Client: My target is a calponin-homology (CH) domain-containing protein from Onchocercidae: MAEITELWRECVRWMIECGILDAKHRVAEADAEIGEFATILRDGVLLCLLCNRLCENCIDIKDLQQRPQMAQFLCCKNICEFLKACKNTFEMNSEDLFDPWDLYRLDDFGKVLRTLSKLSSSPVAKLSGIRFTFQFFIRTEK

The starting design is a 64-residue minibinder: NLSEEERKKIIEKMIDILVYILNKLEQMDERLEKNGGDPEVIKEVKMMIKIIIIMIEILEKMKN

How does it sit?

Consultant: Every structure and binding outcome here is computed, not measured. The binder's first helix lies along a target loop and the adjoining helix, from Arg67 to Leu74. Its second helix meets target Phe73, and its tail reaches target Lys62. Each variant changes the best binder so far, the template.

Client: What about Leu22Asp? The leucine rests against target Ala71 and Leu74.

Consultant: It scores far below the template, with no reliable placement. A carboxylate probably suits this nonpolar patch poorly.

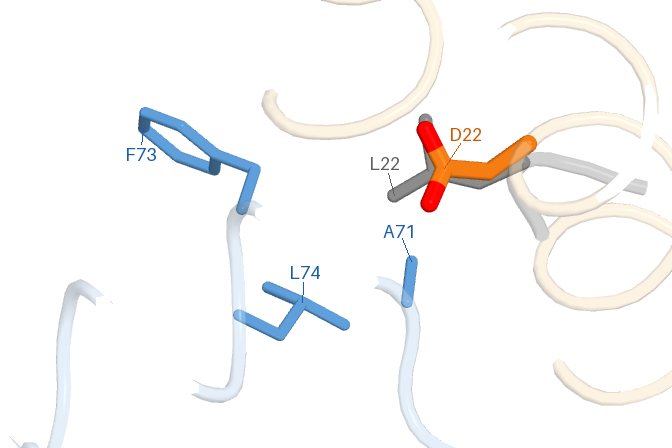
Leu22Asp by target Ala71, Phe73 and Leu74, with the old side chain gray, the new orange and target residues blue. In every panel, a dashed line is a polar contact in that particular model; the text counts only contacts that most of the models share.

Client: And Ile15Asn, Val19Arg and Glu57Leu? Val19 packs against target Pro68, Gln69 and Leu74; Ile15 and Glu57 graze target Gln65 and Phe73, respectively.

Consultant: This is expected to be a much weaker binder. Arginine may fit badly in valine's niche, though the changes aren't separated.

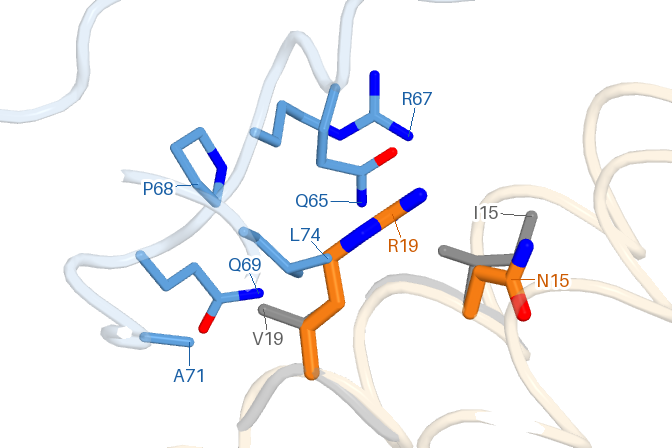
Val19Arg and Ile15Asn overlaid on the template pose, near target Gln65, Pro68 and Leu74.

Client: Ile15Thr, Tyr20Met and Glu57Tyr? The originals brush target Gln65, Gln69 and Phe73, respectively.

Consultant: Together they are predicted to be very harmful. Such faint contacts don't explain it.

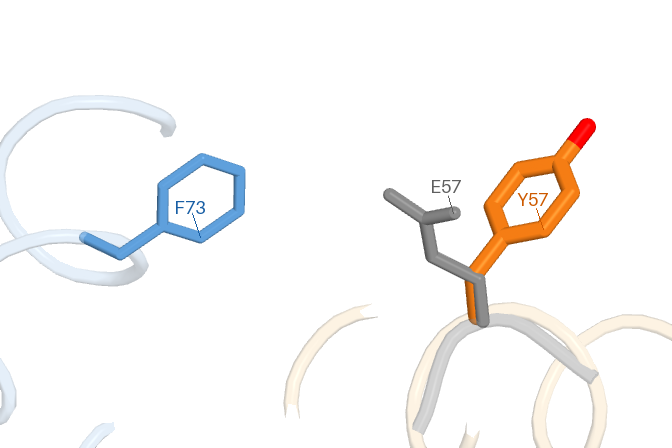
Glu57Tyr overlaid near target Phe73.

Client: Asn23Ser, Glu26Asn and Ile53Phe? Asn23 hydrogen-bonds to the target backbone at Gln69, Glu26 does so at Gln72 and Phe73, and Ile53 leans on that phenylalanine.

Consultant: The variant scores far below the template. The shorter polar side chains may miss the backbone, but any of the three could be responsible.

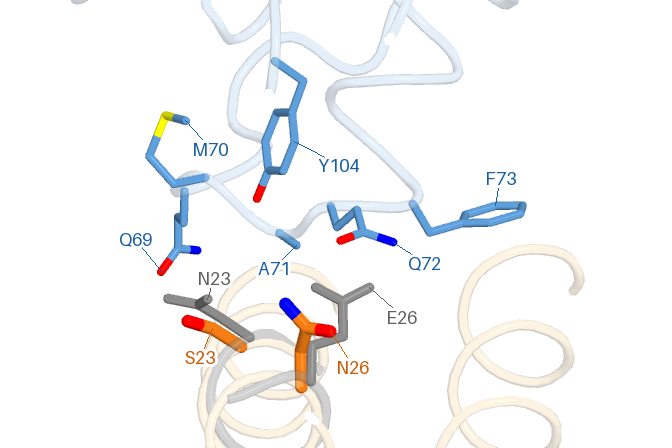
Glu26Asn and Asn23Ser overlaid near target Gln69, Gln72 and Phe73.

Client: How about Val19Ser, Asn23Glu and Glu60Met? Val19 and Asn23 contact the target loop around Gln69, and Glu60 skims target Gln65.

Consultant: The set is predicted to be harmless but no improvement, so the template stays. Glu23 packs against target Met70 and Ala71, Ser19 and Met60 make only glancing contacts, and binder Asp16 loses its hydrogen bond to target Gln69. Gains and losses may cancel.

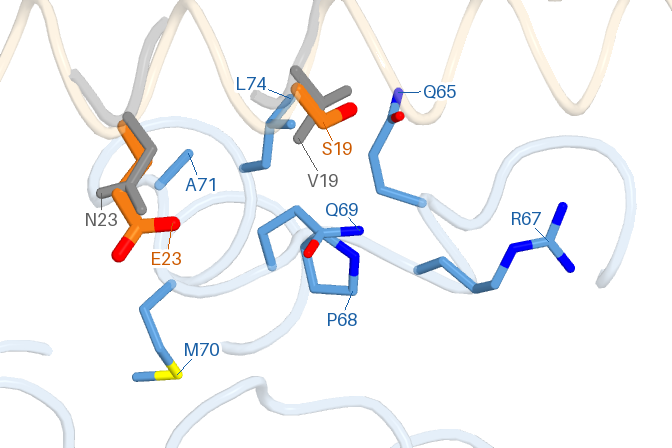
Val19Ser and Asn23Glu by target Gln69, Met70 and Ala71.

Client: Glu44Lys, Glu57Leu and Glu60Met? Glu44 has no lasting contact, and the others graze target Phe73 and Gln65.

Consultant: A much weaker binder is expected. The contacts offer no explanation, though the net charge shifts considerably toward positive.

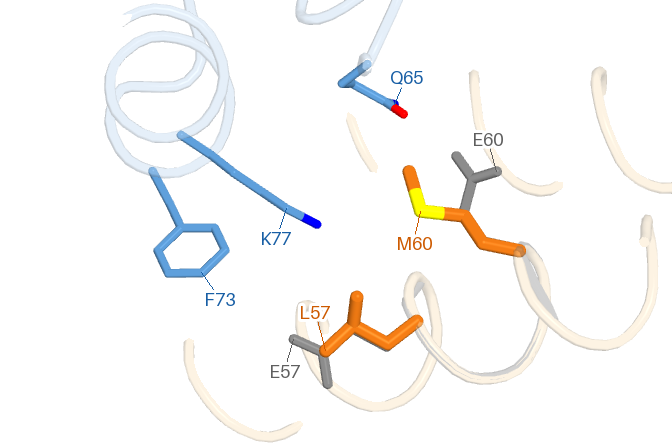
Glu60Met and Glu57Leu overlaid near target Gln65, Phe73 and Lys77.

Client: What does Ile53Phe do alone, where isoleucine meets target Phe73?

Consultant: It is predicted to be very harmful. The rigid ring is probably too bulky there.

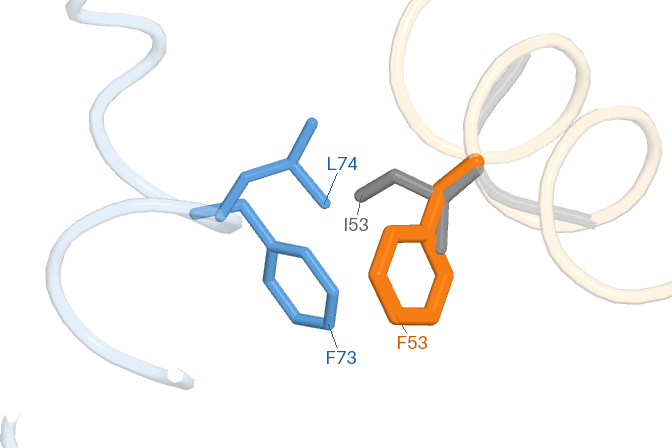
Ile53Phe overlaid near target Phe73 and Leu74.

Client: Asp16Glu, Leu22Met and Glu26Tyr? Asp16 forms a salt bridge with target Arg67, Leu22 touches target Ala71 and Leu74, and Glu26 bonds to the target backbone.

Consultant: This scores far below the template. Tyrosine probably cannot reproduce glutamate's hydrogen bonds, and the other changes may contribute.

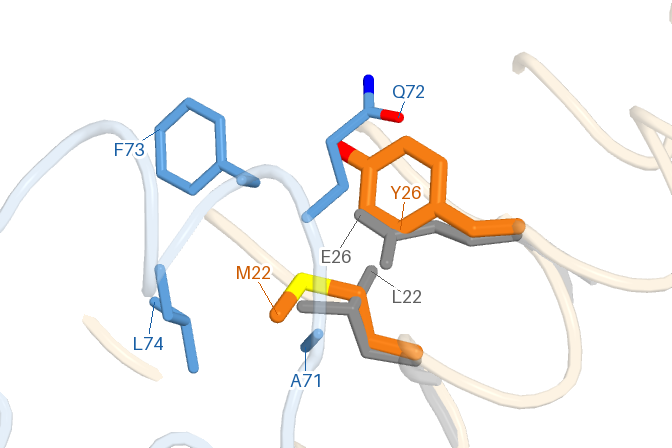
Glu26Tyr and Leu22Met overlaid near target Ala71 through Leu74.

Client: Asn23Glu, Glu57Leu and Glu60Met? Asn23 bonds to target Gln69, while the glutamates brush target Phe73 and Gln65.

Consultant: The combination is predicted to be very harmful. Asn23Glu and Glu60Met are tolerated alongside Val19Ser, so context seems to matter, but the contacts don't show how.

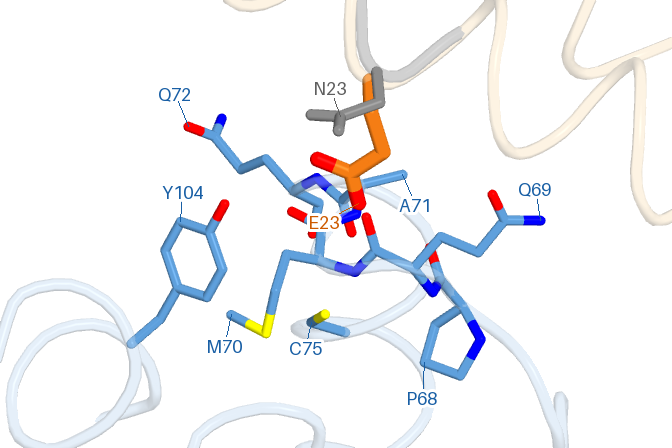
Asn23Glu overlaid near target Gln69, Met70 and Ala71.

Client: And Val19Met, Leu22Val and Glu60Asp? Val19 and Leu22 share target Leu74, and Glu60 just reaches target Gln65.

Consultant: That is expected to be a far weaker binder. Lengthening one hydrophobic side chain and shortening its neighbor may spoil their joint fit.

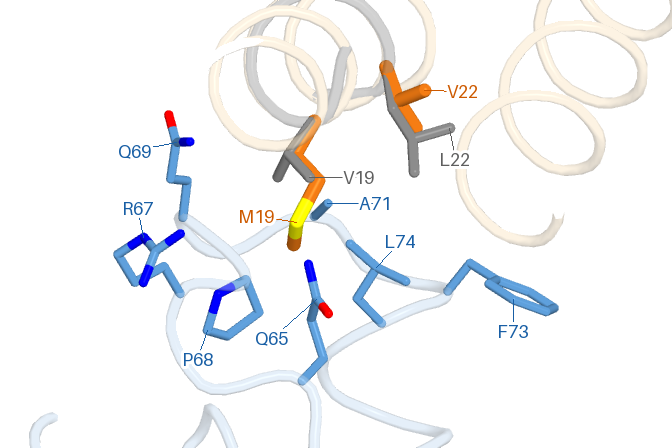
Val19Met and Leu22Val overlaid near target Pro68, Ala71 and Leu74.

Client: What about Tyr20Ser? The tyrosine lightly touches target Gln69.

Consultant: It is predicted to be helpful and becomes the template. Serine touches that glutamine just as lightly, so the contacts leave the gain unexplained.

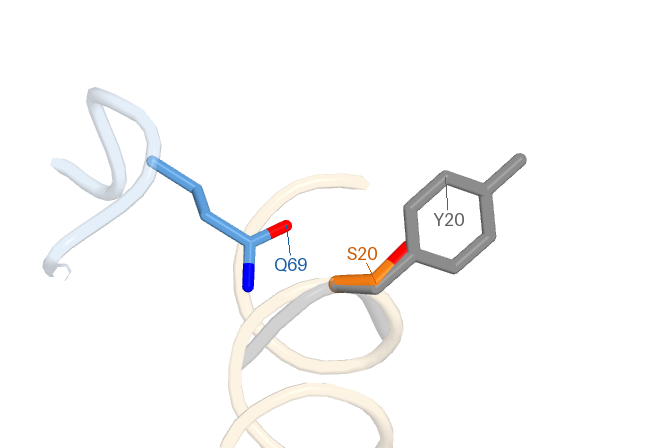
Tyr20Ser by target Gln69.

Client: Ile15Leu, Glu60Met and Lys63Arg? In this template, Glu60 skims target Gln65 and the other two lack steady contacts.

Consultant: This scores above the template, and all three carry forward. Leu15 grazes target Gln65, Met60 packs against target Leu64 and Gln65, and Arg63 hydrogen-bonds to the target backbone at Lys62 and Leu64. Binder Glu12 gains a salt bridge to target Arg67, while binder Val19 and Ile56 gain packing against target Gln65 and Leu74, respectively. Methionine's flexible nonpolar chain and arginine's hydrogen-bond donors may together seat the second helix better.

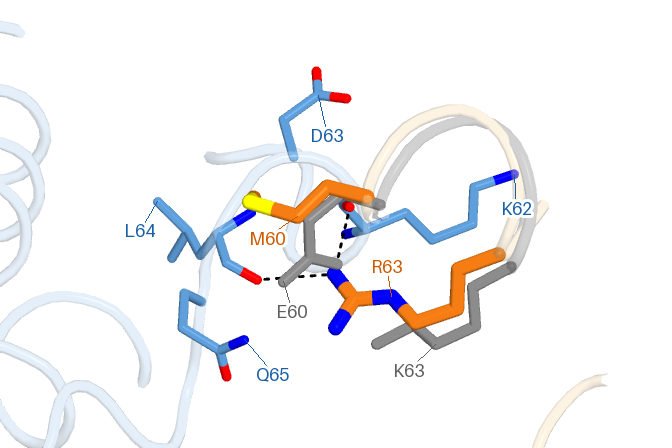
Glu60Met and Lys63Arg by target Lys62, Leu64 and Gln65.

Client: Glu12Val, Ser20Thr and Leu22Ile? Glu12 pairs with target Arg67, Ser20 brushes target Gln69, and Leu22 meets target Ala71 and Leu74.

Consultant: The variant scores far below the template. Valine cannot form the salt bridge, and three beta-branched residues may also strain the helix.

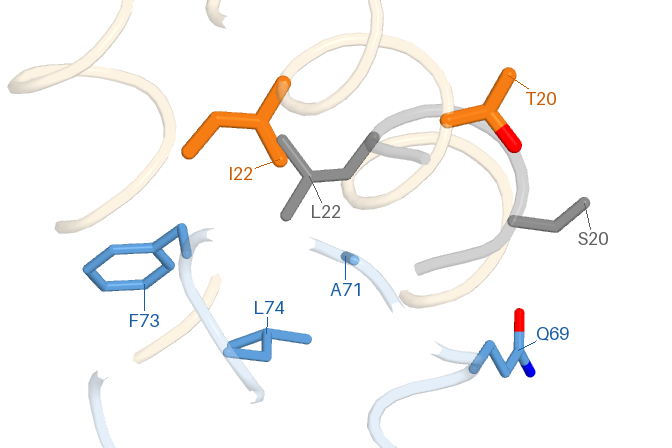
Leu22Ile and Ser20Thr by target Gln69, Ala71 and Leu74.

Client: Val19Ile, Asn23Tyr and Glu57Leu? Val19 sits among target Gln65, Pro68, Gln69 and Leu74; Asn23 contacts target Gln69 and Ala71; Glu57 grazes target Phe73.

Consultant: This is expected to be a stronger binder and becomes the template. Ile19 keeps valine's partners, Tyr23 gives up the backbone hydrogen bond and lies against target Met70 and Ala71, and Leu57 packs against target Phe73. Binder Leu22 loses target Leu74, and binder Met60 loses target Leu64. Added hydrophobic contact plausibly outweighs those losses, though no single change earns the credit; Glu57Leu also appears in three variants that score poorly.

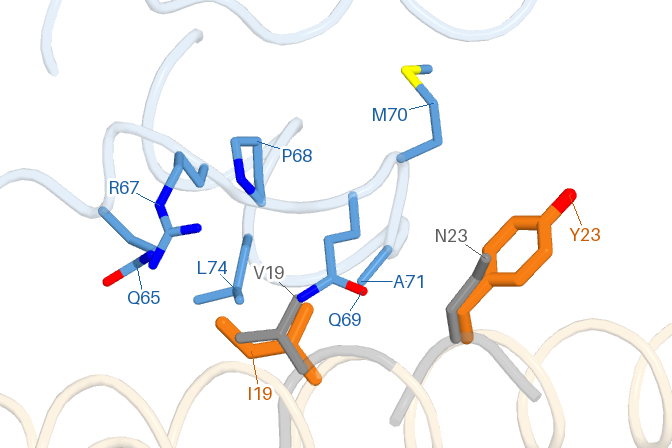
Val19Ile and Asn23Tyr by target Pro68, Met70, Ala71 and Leu74.

Client: Ser20Thr, Glu26Tyr and Leu57Val? Ser20 skims target Gln69, Glu26 bonds to the target backbone, and Leu57 rests on target Phe73.

Consultant: They are predicted to be very harmful together. Losing Glu26's hydrogen bonds is again a suspect, and valine may fall short of the target's ring.

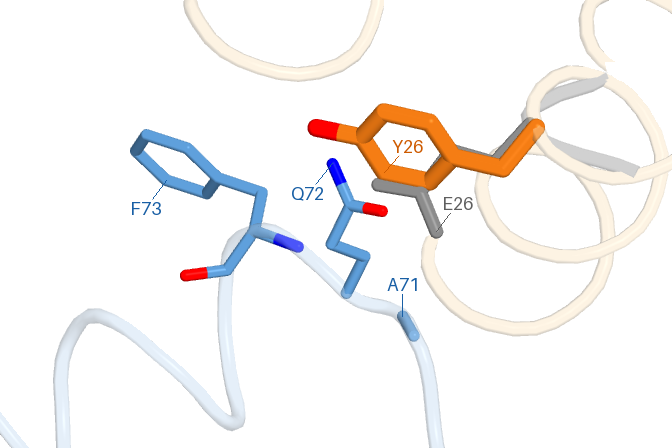
Glu26Tyr overlaid near target Ala71, Gln72 and Phe73.

Client: How about Ile19Tyr, Glu26Ile and Met60Val? Ile19 nestles by target Pro68 and Leu74, Glu26 holds the target backbone, and Met60 meets target Gln65.

Consultant: A far weaker binder is expected. Tyrosine may overfill its niche, and isoleucine's side chain cannot hydrogen-bond.

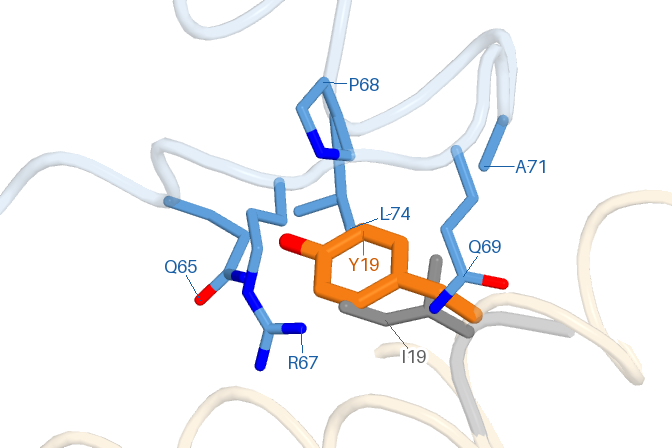
Ile19Tyr overlaid near target Pro68, Gln69 and Leu74.

Client: And Glu26Gln alone? The glutamate bonds to the backbone of target Gln72 and Phe73.

Consultant: It scores far below the template, with no dependable binding position. Glutamine is nearly the same size, so the carboxylate probably matters: both its oxygens can accept bonds from backbone NH groups, and negative charge suits the start of the target's helix.

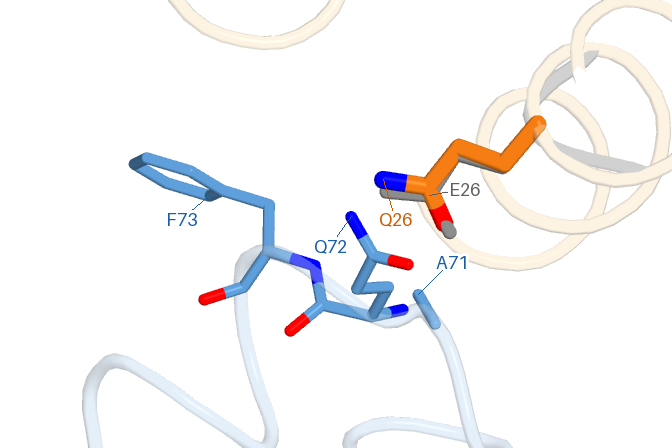
Glu26Gln overlaid near target Ala71, Gln72 and Phe73.

Client: Asp16Ser, Ile53Tyr and Met60Ala? Asp16 engages target Arg67 and Gln69, Ile53 target Phe73, and Met60 target Gln65.

Consultant: This is predicted to be very harmful. Removing a salt bridge, placing another ring at 53 and trimming methionine could each contribute.

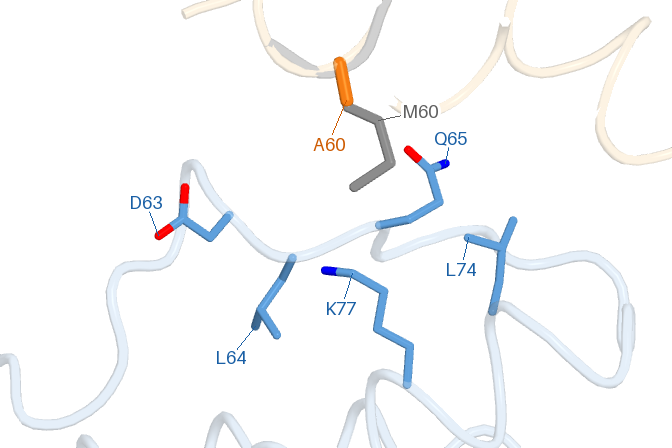
Met60Ala overlaid near target Leu64, Gln65 and Leu74.

Client: Which design is best overall?

Consultant: The one carrying Ile15Leu, Val19Ile, Tyr20Ser, Asn23Tyr, Glu57Leu, Glu60Met and Lys63Arg. It scores far above the start, with a confidently predicted interface: NLSEEERKKIIEKMLDILISILYKLEQMDERLEKNGGDPEVIKEVKMMIKIIIIMILILMKMRN

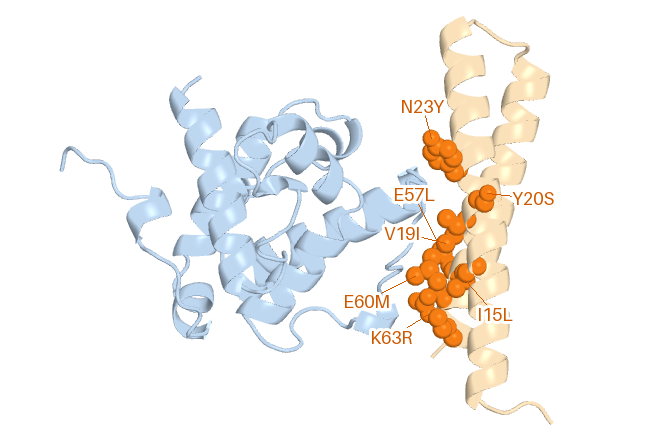
The final complex, with the target pale blue, the binder pale orange and changed side chains as orange spheres.

Client: What does this target want from a binder?

Consultant: The predictions favor polar anchors around closely fitted hydrophobic side chains. On the first helix, Glu26 holds the backbone of target Gln72 and Phe73, while Glu12 and Asp16 pair with target Arg67. Between these anchors, Ile19, Leu22 and Tyr23 cover target Pro68 through Ala71 and Leu74, and serine is favored over tyrosine at 20. On the second helix, aliphatic Ile53, Ile56 and Leu57 cover target Phe73 and Leu74, with Met60 packing and Arg63 hydrogen-bonding around target Gln65.

Single changes argue most clearly against neutralizing Glu26, putting aspartate at 22 or placing phenylalanine at 53. Grouped changes suggest, less certainly, avoiding large residues at 19 and keeping the acids at 12 and 16.